One phenylalanine near the start of the target chain sits on a helix at the edge of a mixed surface, and a binder that settles here has to deal with its ring. The target is hypoxanthine phosphoribosyltransferase from Chloroflexota, an enzyme that recycles purine bases into nucleotides; the chain shown may be one domain of it.

Target sequence: MRETYPDVNVKLLYRKDFHRLLAKYGFGPLSGPDVPRISKVLFTERQIGQKVEELGKALSADYAGSQPVLVGVQRGMVCFMADLMRHISLPIRMDFMSISHYAGEDGPGIRITKSLDIDIEGADIILVEDIVDTGMTLNWLTGYLHSLSPSSVEVCALLDKRVRRIADVEIKYVGLEAPDEFLVGYGLDYMETYRNLPFIATLRPEENS

The binder is a small protein of four strands and a helix.

Starting binder sequence: EQEIKLEIEPGQSQVKSAVESDKFYIEIVAMLNKKGNLIVILVIEDKKTGEIYPITIEVPYTPENIEKLKSLIFDILEL

The predicted pose of the binder on its target:
Amino acid sequence: MRETYPDVNVKLLYRKDFHRLLAKYGFGPLSGPDVPRISKVLFTERQIGQKVEELGKALSADYAGSQPVLVGVQRGMVCFMADLMRHISLPIRMDFMSISHYAGEDGPGIRITKSLDIDIEGADIILVEDIVDTGMTLNWLTGYLHSLSPSSVEVCALLDKRVRRIADVEIKYVGLEAPDEFLVGYGLDYMETYRNLPFIATLRPEENS
Amino acid sequence: EQEIKLEIEPGQSQVKSAVESDKFYIEIVAMLNKKGNLIVILVIEDKKTGEIYPITIEVPYTPENIEKLKSLIFDILEL
Repeated sequence: MRETYPDVNVKLLYRKDFHRLLAKYGFGPLSGPDVPRISKVLFTERQIGQKVEELGKALSADYAGSQPVLVGVQRGMVCFMADLMRHISLPIRMDFMSISHYAGEDGPGIRITKSLDIDIEGADIILVEDIVDTGMTLNWLTGYLHSLSPSSVEVCALLDKRVRRIADVEIKYVGLEAPDEFLVGYGLDYMETYRNLPFIATLRPEENS
Repeated sequence: EQEIKLEIEPGQSQVKSAVESDKFYIEIVAMLNKKGNLIVILVIEDKKTGEIYPITIEVPYTPENIEKLKSLIFDILEL
């Protein structure tokens, strides 16, 4: 016994068995310049699947007797929407919107670049989001959807970055709480990469000094 | 018998598989980078603690390295 560490350092040494096995096969320290910048896996594919199933069941129960319309915005929700709808045991419809942000004379604004094809007047709407951080875009979207005279609008978000919240928005269906970090995988991207990873992870810092 | 998928077939960009033991659940993603090297991401969940250990490995895409990676994964399962 050459060195004694506090409990935190003992936990770091707890996985020496993984490092020993890597060394056994000639795999050095993790990473190289071309290795994906994955820093930490926050949610495994299994964990995501369990939570999405729970959300689908909750929607099925709460909207019993209805035919809700699931509305997705942008591309990041694609994996979530696809898996979520397959756990909803109701007849459903779905549609997509696209928006863009711009800098206006009176500050930033939002423009719809692809509007809904389905007439949602009188419909129960479920706005499907991959991640909500400040809530500013969500607040705008819910206001817009309400202007189309639906029967109801509720939000279903896979990830809630509550610590980043600025707008006073209600999210009735939340899958997982997310830390204040940049996330990729399961439809979430960085420069159109990592979307098809089956898990959700953080990225390593890009810069060195 | 559980199958570890590390071979990238023509037309694939990545493959995924999962294996488990009494102690661990391992999700595996394999892909080729622009240089043609094999990148393997192991997402190891300790079933007892719930802790998640990501391991990323980049090696030349060769049958020898594929066999070494499969052996590594099975050894992890047997810890």

The phenylalanine is Phe18 of the target. Around it lie Leu21, Leu22, Tyr25 and Phe27, a greasy and aromatic patch that the binder's helix covers with Leu72 and its neighbors. The binder's strands meet the rest of the site, which is more mixed: Arg15, Asp34, Glu45 and Arg46 carry charge, while Val41, Pro198 and Phe199 offer nonpolar surface.

Each mutant below is compared with the parent, meaning the best-predicted design up to that point. Which way a substitution shifts binding is a computed prediction, as are the structures themselves, and no measurement has confirmed either.

### Isoleucine at position 24

The first mutant has isoleucine in place of Phe24. This binder residue sits on the second strand, where its ring lies against the target's Arg15 and Phe18.

Re: isoleucine in place of Phe24 on this binder, the variant is predicted to bind the target much more loosely. The parent is kept. The model no longer places residue 24 reliably, so no new contacts can be read. A likely reason is the loss of the aromatic ring, whose flat face suits both a phenylalanine and an arginine.

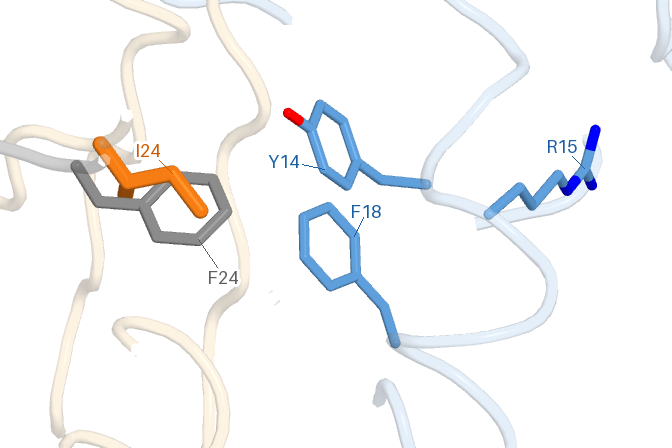
Isoleucine in place of Phe24, with the old side chain in gray, the new one in orange and the target's Tyr14, Arg15 and Phe18 in blue. These views use one predicted model apiece and draw its polar contacts as dashes; the text counts only contacts that most of the models share.

### Isoleucine at position 72

This mutant carries isoleucine in place of Leu72. The leucine sits on the binder's helix and reaches the target's Leu21, Leu22, Tyr25 and Phe27.

The isoleucine variant is predicted to bind less strongly, and the parent stands. Ile72 still meets Leu22, Tyr25 and Phe27 but gives up Leu21. Nearby, the binder's Ile57 loses Phe27, and Asp75 no longer packs against Tyr25. The two side chains are equally greasy, so the difference probably lies in shape: isoleucine branches closer to the backbone and seems to fill this patch less well.

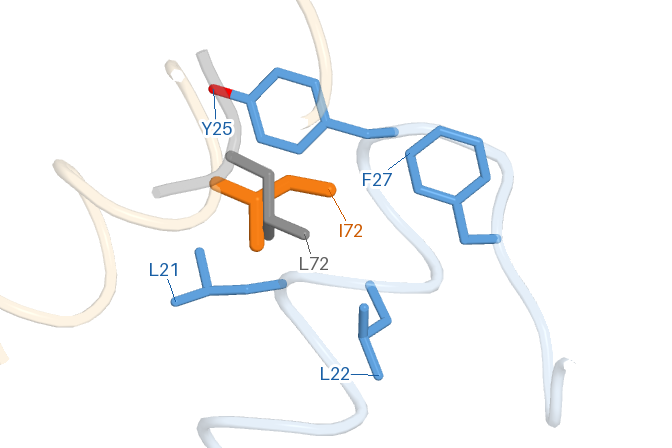
Isoleucine in place of Leu72, beside the target's Leu21, Leu22, Tyr25 and Phe27.

### Phenylalanine at position 72

The same helix position now receives phenylalanine in place of Leu72, with the same four target residues around it.

Phenylalanine at 72 vs. the parent (predicted binding): advantage to the variant. It becomes the new parent, and Phe72 is carried forward. The ring keeps all four of leucine's contacts. The binder's Lys68 side chain gains a hydrogen bond to the backbone of Tyr25, and the backbone of Ser71 gains one to Tyr25. In exchange, Ile55 lets go of Leu22 and Ile76 of Leu21. The probable benefit is a larger, aromatic surface set among the target's own aromatic rings.

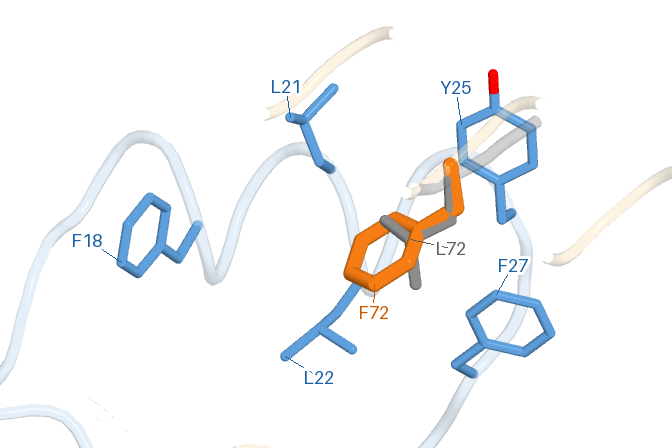
Phenylalanine in place of Leu72, with the target's Phe18, Leu21, Leu22, Tyr25 and Phe27.

### Glutamine at position 17

Here glutamine stands in place of Ser17, on the binder's first strand. The serine has no lasting contact with the target.

The variant's affinity for the target is estimated to be far lower than that of the parent, which remains in place. Gln17 makes no lasting contact either, so the interface does not explain the result. The cause may lie within the binder itself, but the contacts cannot show that.

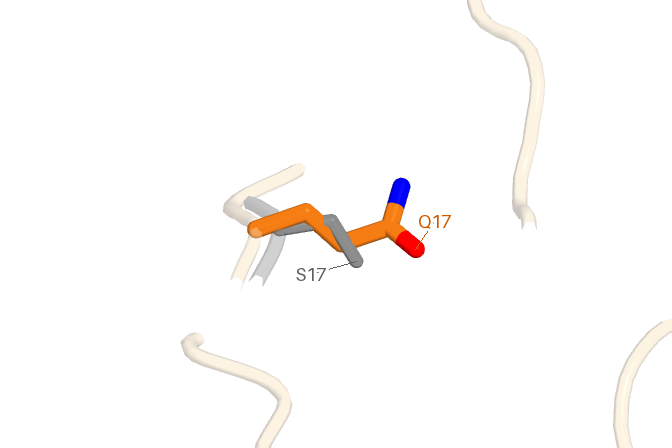
Glutamine in place of Ser17, with no target residue close enough to be drawn.

### Tyrosine at position 14

This mutant has tyrosine in place of Gln14, also on the first strand. The glutamine's side chain hydrogen-bonds to the backbone of the target's Asn196.

Re: tyrosine in place of Gln14, the variant is predicted to bind the target much more loosely, and the parent is unchanged. The new residue's position is too uncertain to interpret. Tyrosine is bulkier than glutamine, and it may simply not fit in the same space.

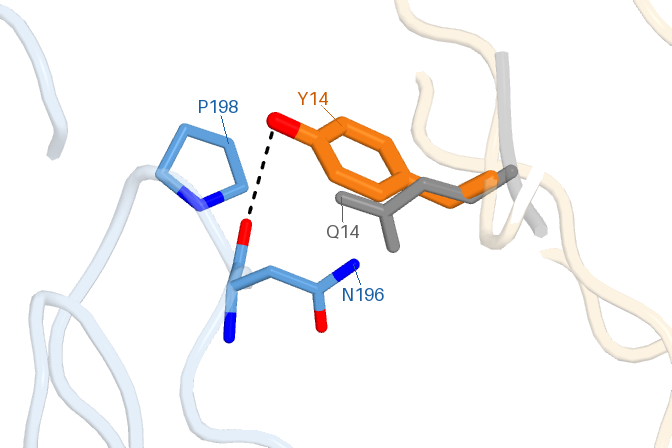
Tyrosine in place of Gln14, near the target's Asn196 and Pro198.

### Threonine 13, asparagine 24, proline 41 and glutamine 69

Four substitutions arrive together: threonine in place of Ser13, asparagine in place of Phe24, proline in place of Ile41 and glutamine in place of Leu69. In the parent, Ser13 only grazes Asn196, Phe24 covers Arg15 and Phe18, Ile41 rests on Ile38 and Phe199, and Leu69 rests on Phe27.

This variant is predicted to bind much less strongly, so the parent carries on. None of the four new residues is placed with confidence. Three of them replace nonpolar contact residues, two with polar side chains and one with proline, which tends to disrupt strands. Any of these could contribute, and the mutant cannot separate them.

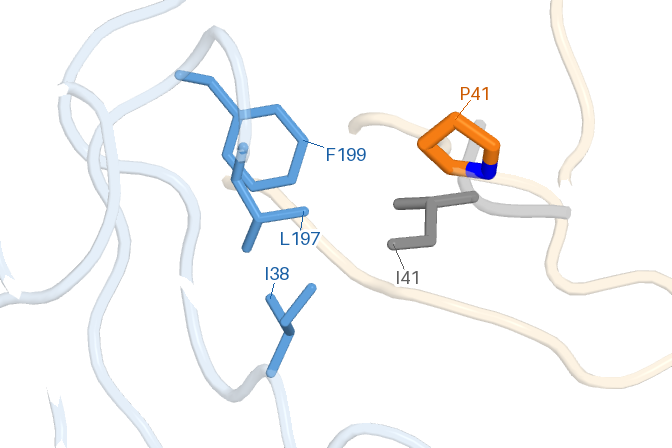
Proline in place of Ile41, laid onto the earlier design's pose, with the target's Ile38, Leu197 and Phe199.

### Glutamate at position 14

Position 14 returns with a smaller change, glutamate in place of Gln14. The residue it replaces bonds through its side chain to the backbone of Asn196.

Glutamate at 14 vs. the parent (predicted binding): advantage to the parent, which is retained. Glu14 still forms a hydrogen bond with Asn196, but no longer one to its backbone. The two side chains are nearly the same size, so the added negative charge is the likeliest source of the difference.

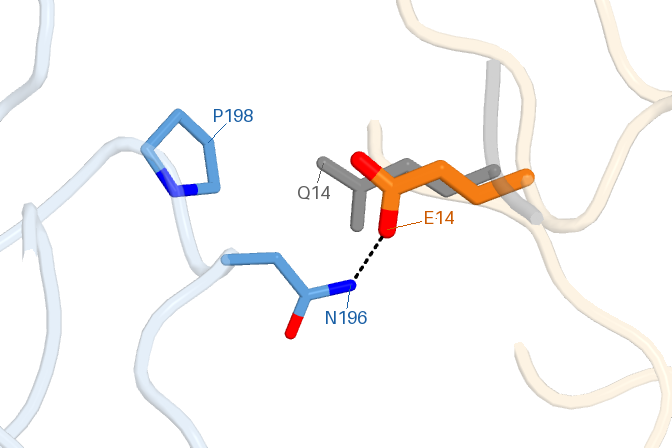
Glutamate in place of Gln14, near the target's Asn196 and Pro198.

### Isoleucine at position 46

Isoleucine takes the place of Asp46 on the third strand, where the aspartate forms a salt bridge with the target's Arg15.

The variant's affinity is estimated to be far lower than that of the parent, and the substitution is dropped. Ile46 now lies against the target's Tyr14. The binder's Phe24 also picks up Tyr14 but loses Arg15. The simplest inference is that a greasy side chain cannot replace the charge pairing with the arginine.

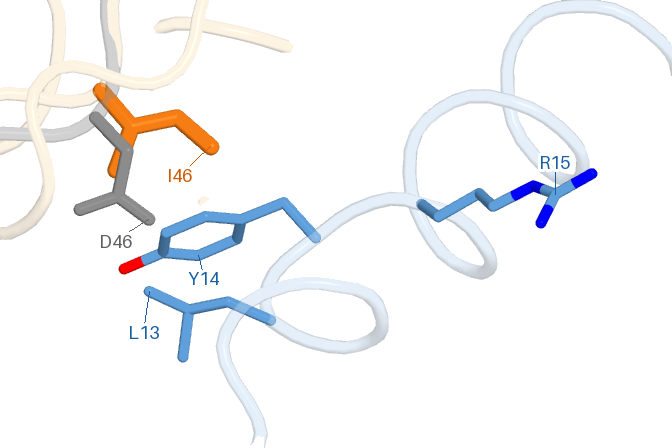
Isoleucine in place of Asp46, with the target's Leu13, Tyr14 and Arg15.

### Aspartate at position 35

This mutant has aspartate in place of Lys35, in a loop of the binder. In the parent the lysine makes only slight contact with the target's Asp34.

Re: aspartate in place of Lys35, the variant is predicted to bind the target more loosely, and the parent stays. Asp35 sits close to Asp34, negative beside negative, and that repulsion is the probable cost. A new contact between the binder's Tyr53 and the target's Lys11 does not appear to make up for it.

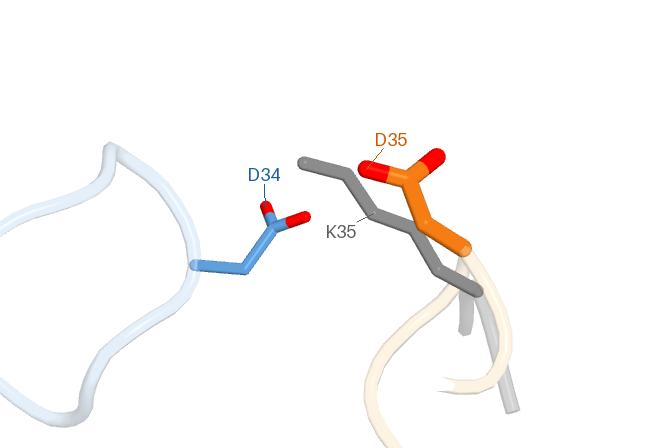
Aspartate in place of Lys35, beside the target's Asp34.

### Asparagine 14, aspartate 27, phenylalanine 57 and tyrosine 69

The next mutant combines asparagine in place of Gln14, aspartate in place of Glu27, phenylalanine in place of Ile57 and tyrosine in place of Leu69. Gln14 bonds to the backbone of Asn196. Glu27 packs against Thr44 and Glu45, and its side chain hydrogen-bonds to the backbone of Glu45 and Arg46. Ile57 and Leu69 both rest on Phe27.

The combined variant is predicted to bind much less strongly, and none of it is kept. All four new residues are poorly defined in the model. Aspartate is shorter than glutamate and might not reach the same backbone, but this is only one candidate among four.

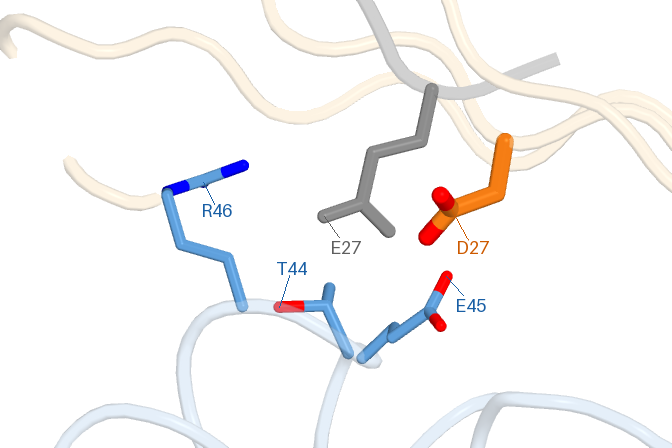
Aspartate in place of Glu27, near the target's Thr44, Glu45 and Arg46.

### Proline 43, leucine 58, tyrosine 72 and tyrosine 75

Now proline replaces Val43, leucine replaces Glu58, and tyrosine replaces both Phe72 and Asp75. Val43 packs against Val41 and Phe199, and Glu58 against Val35. Phe72 covers Leu21, Leu22, Tyr25 and Phe27. Asp75 touches Leu21 and Tyr25, hydrogen-bonds to Tyr25 and forms a salt bridge with Lys24.

This set vs. the parent (predicted binding): a large advantage to the parent, which continues. Pro43 adds Thr44 to its contacts, and Leu58 moves onto Asp34. Tyr72 gains a side-chain hydrogen bond to the backbone of Phe18 but loses Phe27. Tyr75 keeps only Leu21. Farther off, Gln14 loses its bond to Asn196, Phe24 loses Arg15, and so does Asp46. The loss of two salt bridges is a plausible cause, though the substitutions cannot be judged singly.

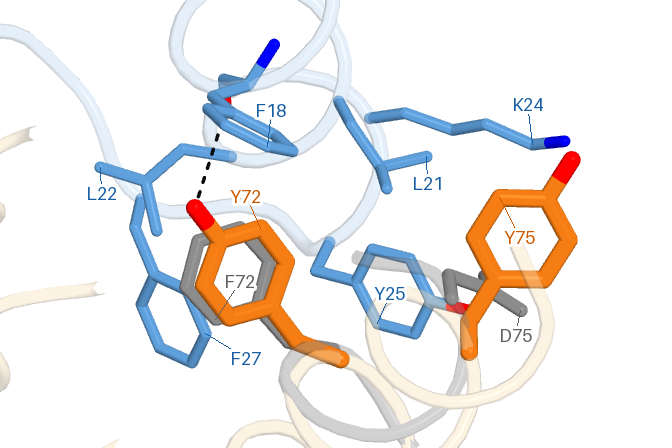
Tyrosine in place of Phe72 and of Asp75, with the target's Phe18, Leu21, Leu22, Lys24, Tyr25 and Phe27.

### Tryptophan 24, phenylalanine 31, alanine 41 and phenylalanine 43

This mutant resizes four strand residues: tryptophan in place of Phe24, phenylalanine in place of Met31, alanine in place of Ile41 and phenylalanine in place of Val43. Phe24 lies on Arg15 and Phe18, Met31 only brushes Leu197, Ile41 meets Ile38 and Phe199, and Val43 meets Val41 and Phe199.

The variant's affinity is estimated to be far lower than that of the parent, so all four are set aside. The model gives no dependable position for any of them. Three side chains grow and one shrinks, which may spoil the fit of the strands, but no single change can be blamed.

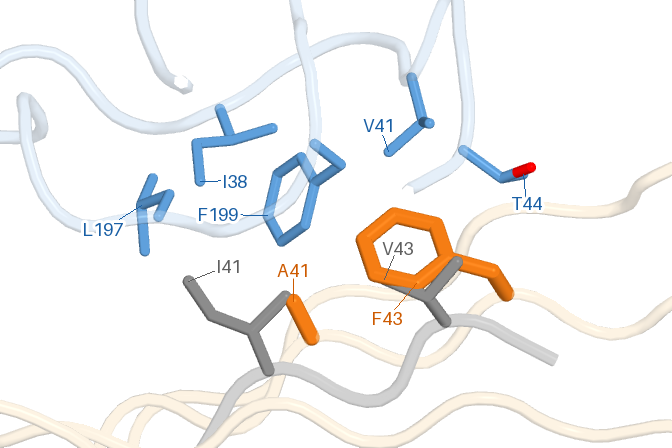
Phenylalanine in place of Val43 and alanine in place of Ile41, with the target's Ile38, Val41, Thr44, Leu197 and Phe199.

### Leucine 13, phenylalanine 39, valine 44 and methionine 72

Four nonpolar residues come in: leucine in place of Ser13, phenylalanine in place of Ile39, valine in place of Ile44 and methionine in place of Phe72. Ser13 hardly reaches Asn196, Ile39 rests on Pro36, Ile44 on Phe18, and Phe72 on its four-residue patch.

Re: this combination, the variant is predicted to bind the target much more loosely, and the parent persists. Again the new side chains cannot be located reliably. Methionine gives up the ring at position 72, which may matter, but three other changes come with it.

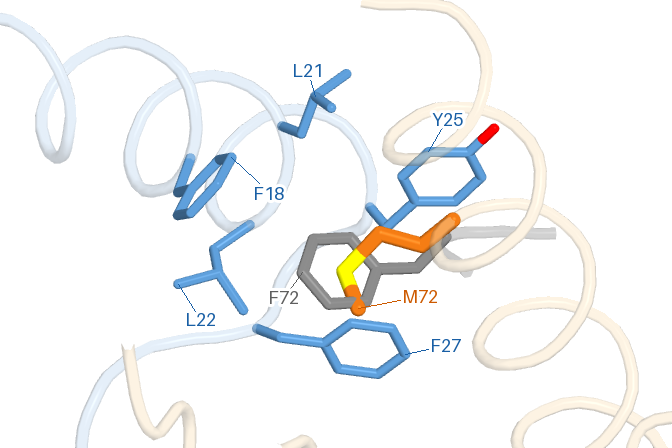
Methionine in place of Phe72, with the target's Phe18, Leu21, Leu22, Tyr25 and Phe27.

### Isoleucine 15, isoleucine 56, lysine 58 and asparagine 71

Here isoleucine replaces Val15 and Thr56, lysine replaces Glu58, and asparagine replaces Ser71. Val15 has no lasting target contact. Thr56 and Glu58 both pack against Val35, and Ser71 packs against Tyr25 while its backbone hydrogen-bonds to it.

The four-substitution variant is predicted to bind more strongly. It becomes the parent, and all four changes are carried forward with Phe72. Lys58 forms a salt bridge with Asp34, and the binder's Asn33 gains a hydrogen bond to the same aspartate. Ile56 shifts to Ile38, Asn71 repeats the serine's contacts, and Ile15 still makes none. Gln14 loses its bond to Asn196. Placing a positive charge beside Asp34, where a negative one had been, is the most readable gain, but the credit belongs to the set.

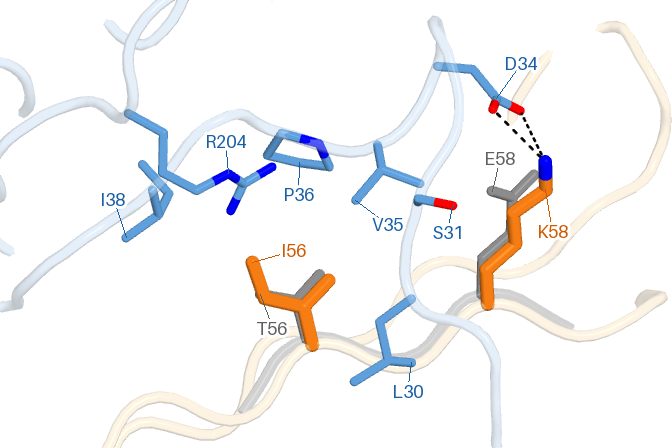
Isoleucine in place of Thr56 and lysine in place of Glu58, with the target's Leu30, Ser31, Asp34, Val35, Pro36, Ile38 and Arg204.

### Alanine at position 16

Alanine stands in place of Lys16, on the first strand. The lysine forms a salt bridge with the target's Glu45 and packs against Pro198.

Alanine at 16 vs. the parent (predicted binding): advantage to the parent, which is kept. Ala16 has no lasting contact with the target, and the binder's Val43 loses Thr44 as well. The likely reason is plain: the short, uncharged side chain cannot pair with Glu45.

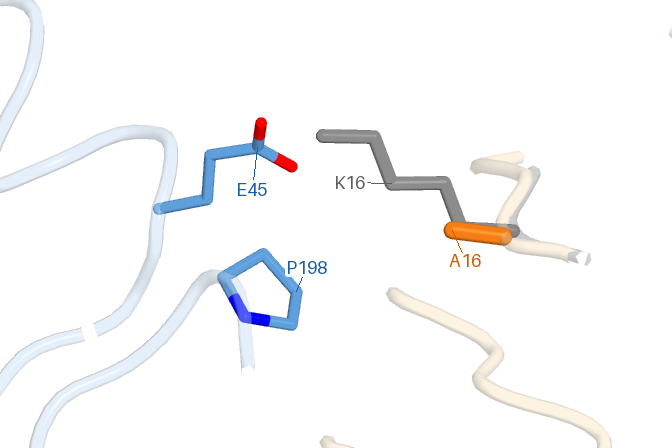
Alanine in place of Lys16, near the target's Glu45 and Pro198.

### Tyrosine 14, isoleucine 43, leucine 55 and tyrosine 72

This mutant joins tyrosine in place of Gln14, isoleucine in place of Val43, leucine in place of Ile55 and tyrosine in place of Phe72. Gln14 now just skims Asn196. Val43 packs against Val41, Thr44 and Phe199, Ile55 against Phe18, and Phe72 against its usual patch.

The variant's affinity is estimated to be far lower than that of the parent, and nothing is carried forward. The new residues have no trustworthy placement. Tyrosine at 14 also fared badly by itself, so it may contribute here, but the others are not cleared.

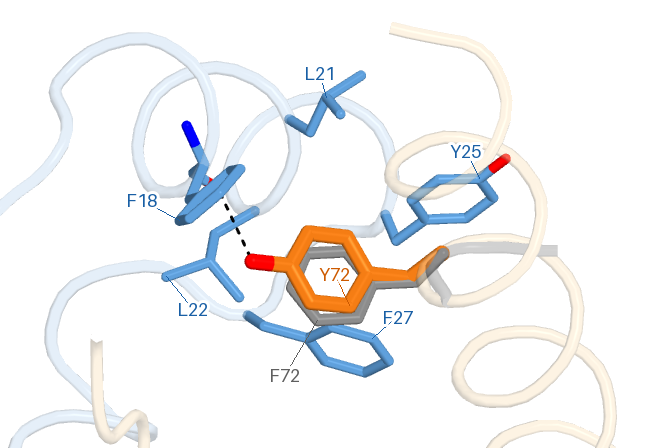
Tyrosine in place of Phe72, with the target's Phe18, Leu21, Leu22, Tyr25 and Phe27.

### Phenylalanine at position 8

Phenylalanine takes the place of Ile8, a loop residue with no lasting contact with the target.

Re: phenylalanine in place of Ile8, the variant is predicted to bind the target about as well as the parent does. With nothing gained, the parent stays. Phe8 makes no lasting contact either, which fits a position away from the interface.

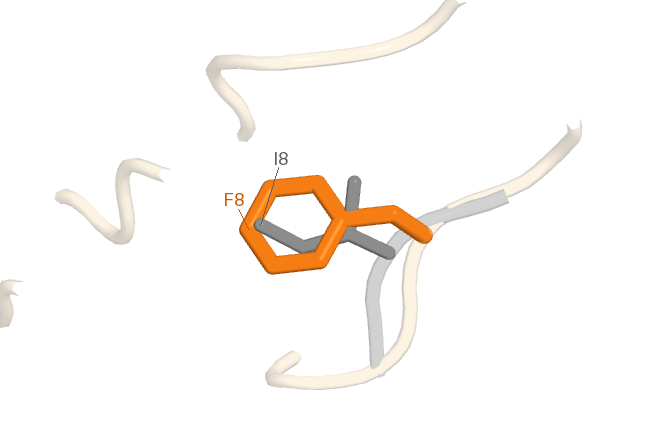
Phenylalanine in place of Ile8, with no target residue close enough to be drawn.

### Leucine 29, isoleucine 43, serine 46 and asparagine 56

The substitutions are leucine in place of Val29, isoleucine in place of Val43, serine in place of Asp46 and asparagine in place of Ile56. Val29 packs against Pro198, and Val43 against Val41, Thr44 and Phe199. Asp46 pairs with Arg15, and Ile56 rests on Ile38.

This variant is predicted to bind much less strongly, and the parent is retained. Leu29 makes only faint contact with Leu197, Pro198 and Phe199, Ile43 loses Thr44, Ser46 touches nothing lastingly, and Asn56 moves to Leu30. Phe24 and Tyr53 both lose Arg15, Phe24 turning to Tyr14, while Pro54 loses Val41. Glu45 of the binder gains a hydrogen bond to Gln47. The missing charge at 46 is a likely contributor, though not an isolated one.

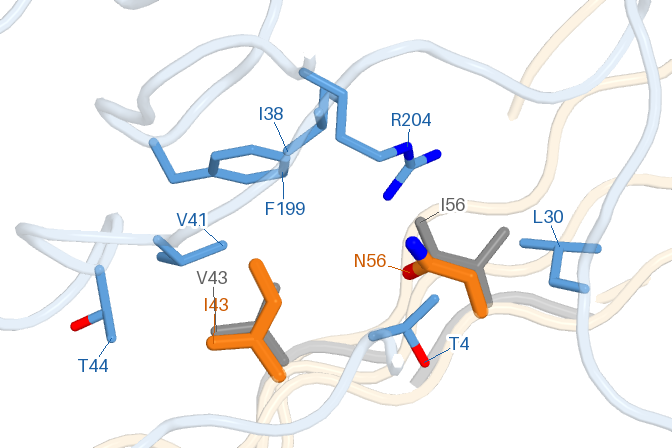
Isoleucine in place of Val43 and asparagine in place of Ile56, with the target's Thr4, Leu30, Ile38, Val41, Thr44, Phe199 and Arg204.

### The best-predicted design

The parent that remains carries Ile15, Ile56, Lys58, Asn71 and Phe72, and its predicted binding is far better than that of the starting binder.

Final binder sequence: EQEIKLEIEPGQSQIKSAVESDKFYIEIVAMLNKKGNLIVILVIEDKKTGEIYPIIIKVPYTPENIEKLKNFIFDILEL

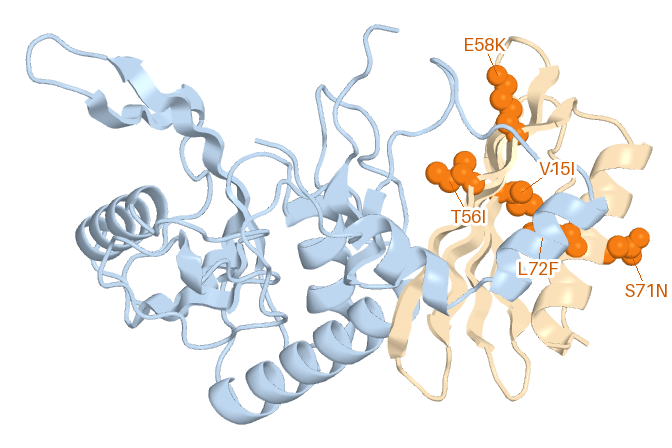
The whole final complex, with the target in pale blue, the binder in pale orange and the side chains that differ from the start as orange spheres.

### What this site asks of a binder

The predictions favor a large nonpolar residue at binder position 72, facing the target's Leu21, Leu22, Tyr25 and Phe27. Phenylalanine is preferred to leucine, and leucine to isoleucine. Methionine and tyrosine appeared there only in losing combinations, so their own effects remain open.

At position 24, against Arg15 and Phe18, they favor phenylalanine. Isoleucine alone is predicted to be much worse, and the mutants with asparagine or tryptophan also did badly, so an aromatic ring of any size is not shown to be enough.

Charge should answer charge. Asp46 suits Arg15, and Lys16 suits Glu45; single substitutions that removed either charge were predicted to weaken binding. Near Asp34, a negative residue at position 35 is best avoided, and Lys58 belongs to a favorable set, though its separate share is unknown.

Gln14 is better left alone: tyrosine and glutamate both lose there. Its bond to Asn196 cannot be the whole reason, because the best design does without it. Ser17 is a caution too, since glutamine is strongly disfavored there with no contact to explain it, whereas Ile8 tolerates phenylalanine.

Along the strands, the nonpolar residues at 29, 41, 43, 44 and 55 cover Pro198, Phe199, Val41 and Phe18. Every mutant that altered them did much worse in the predictions, but always with other changes present. The cautious course is to keep them, and to test any replacement one at a time.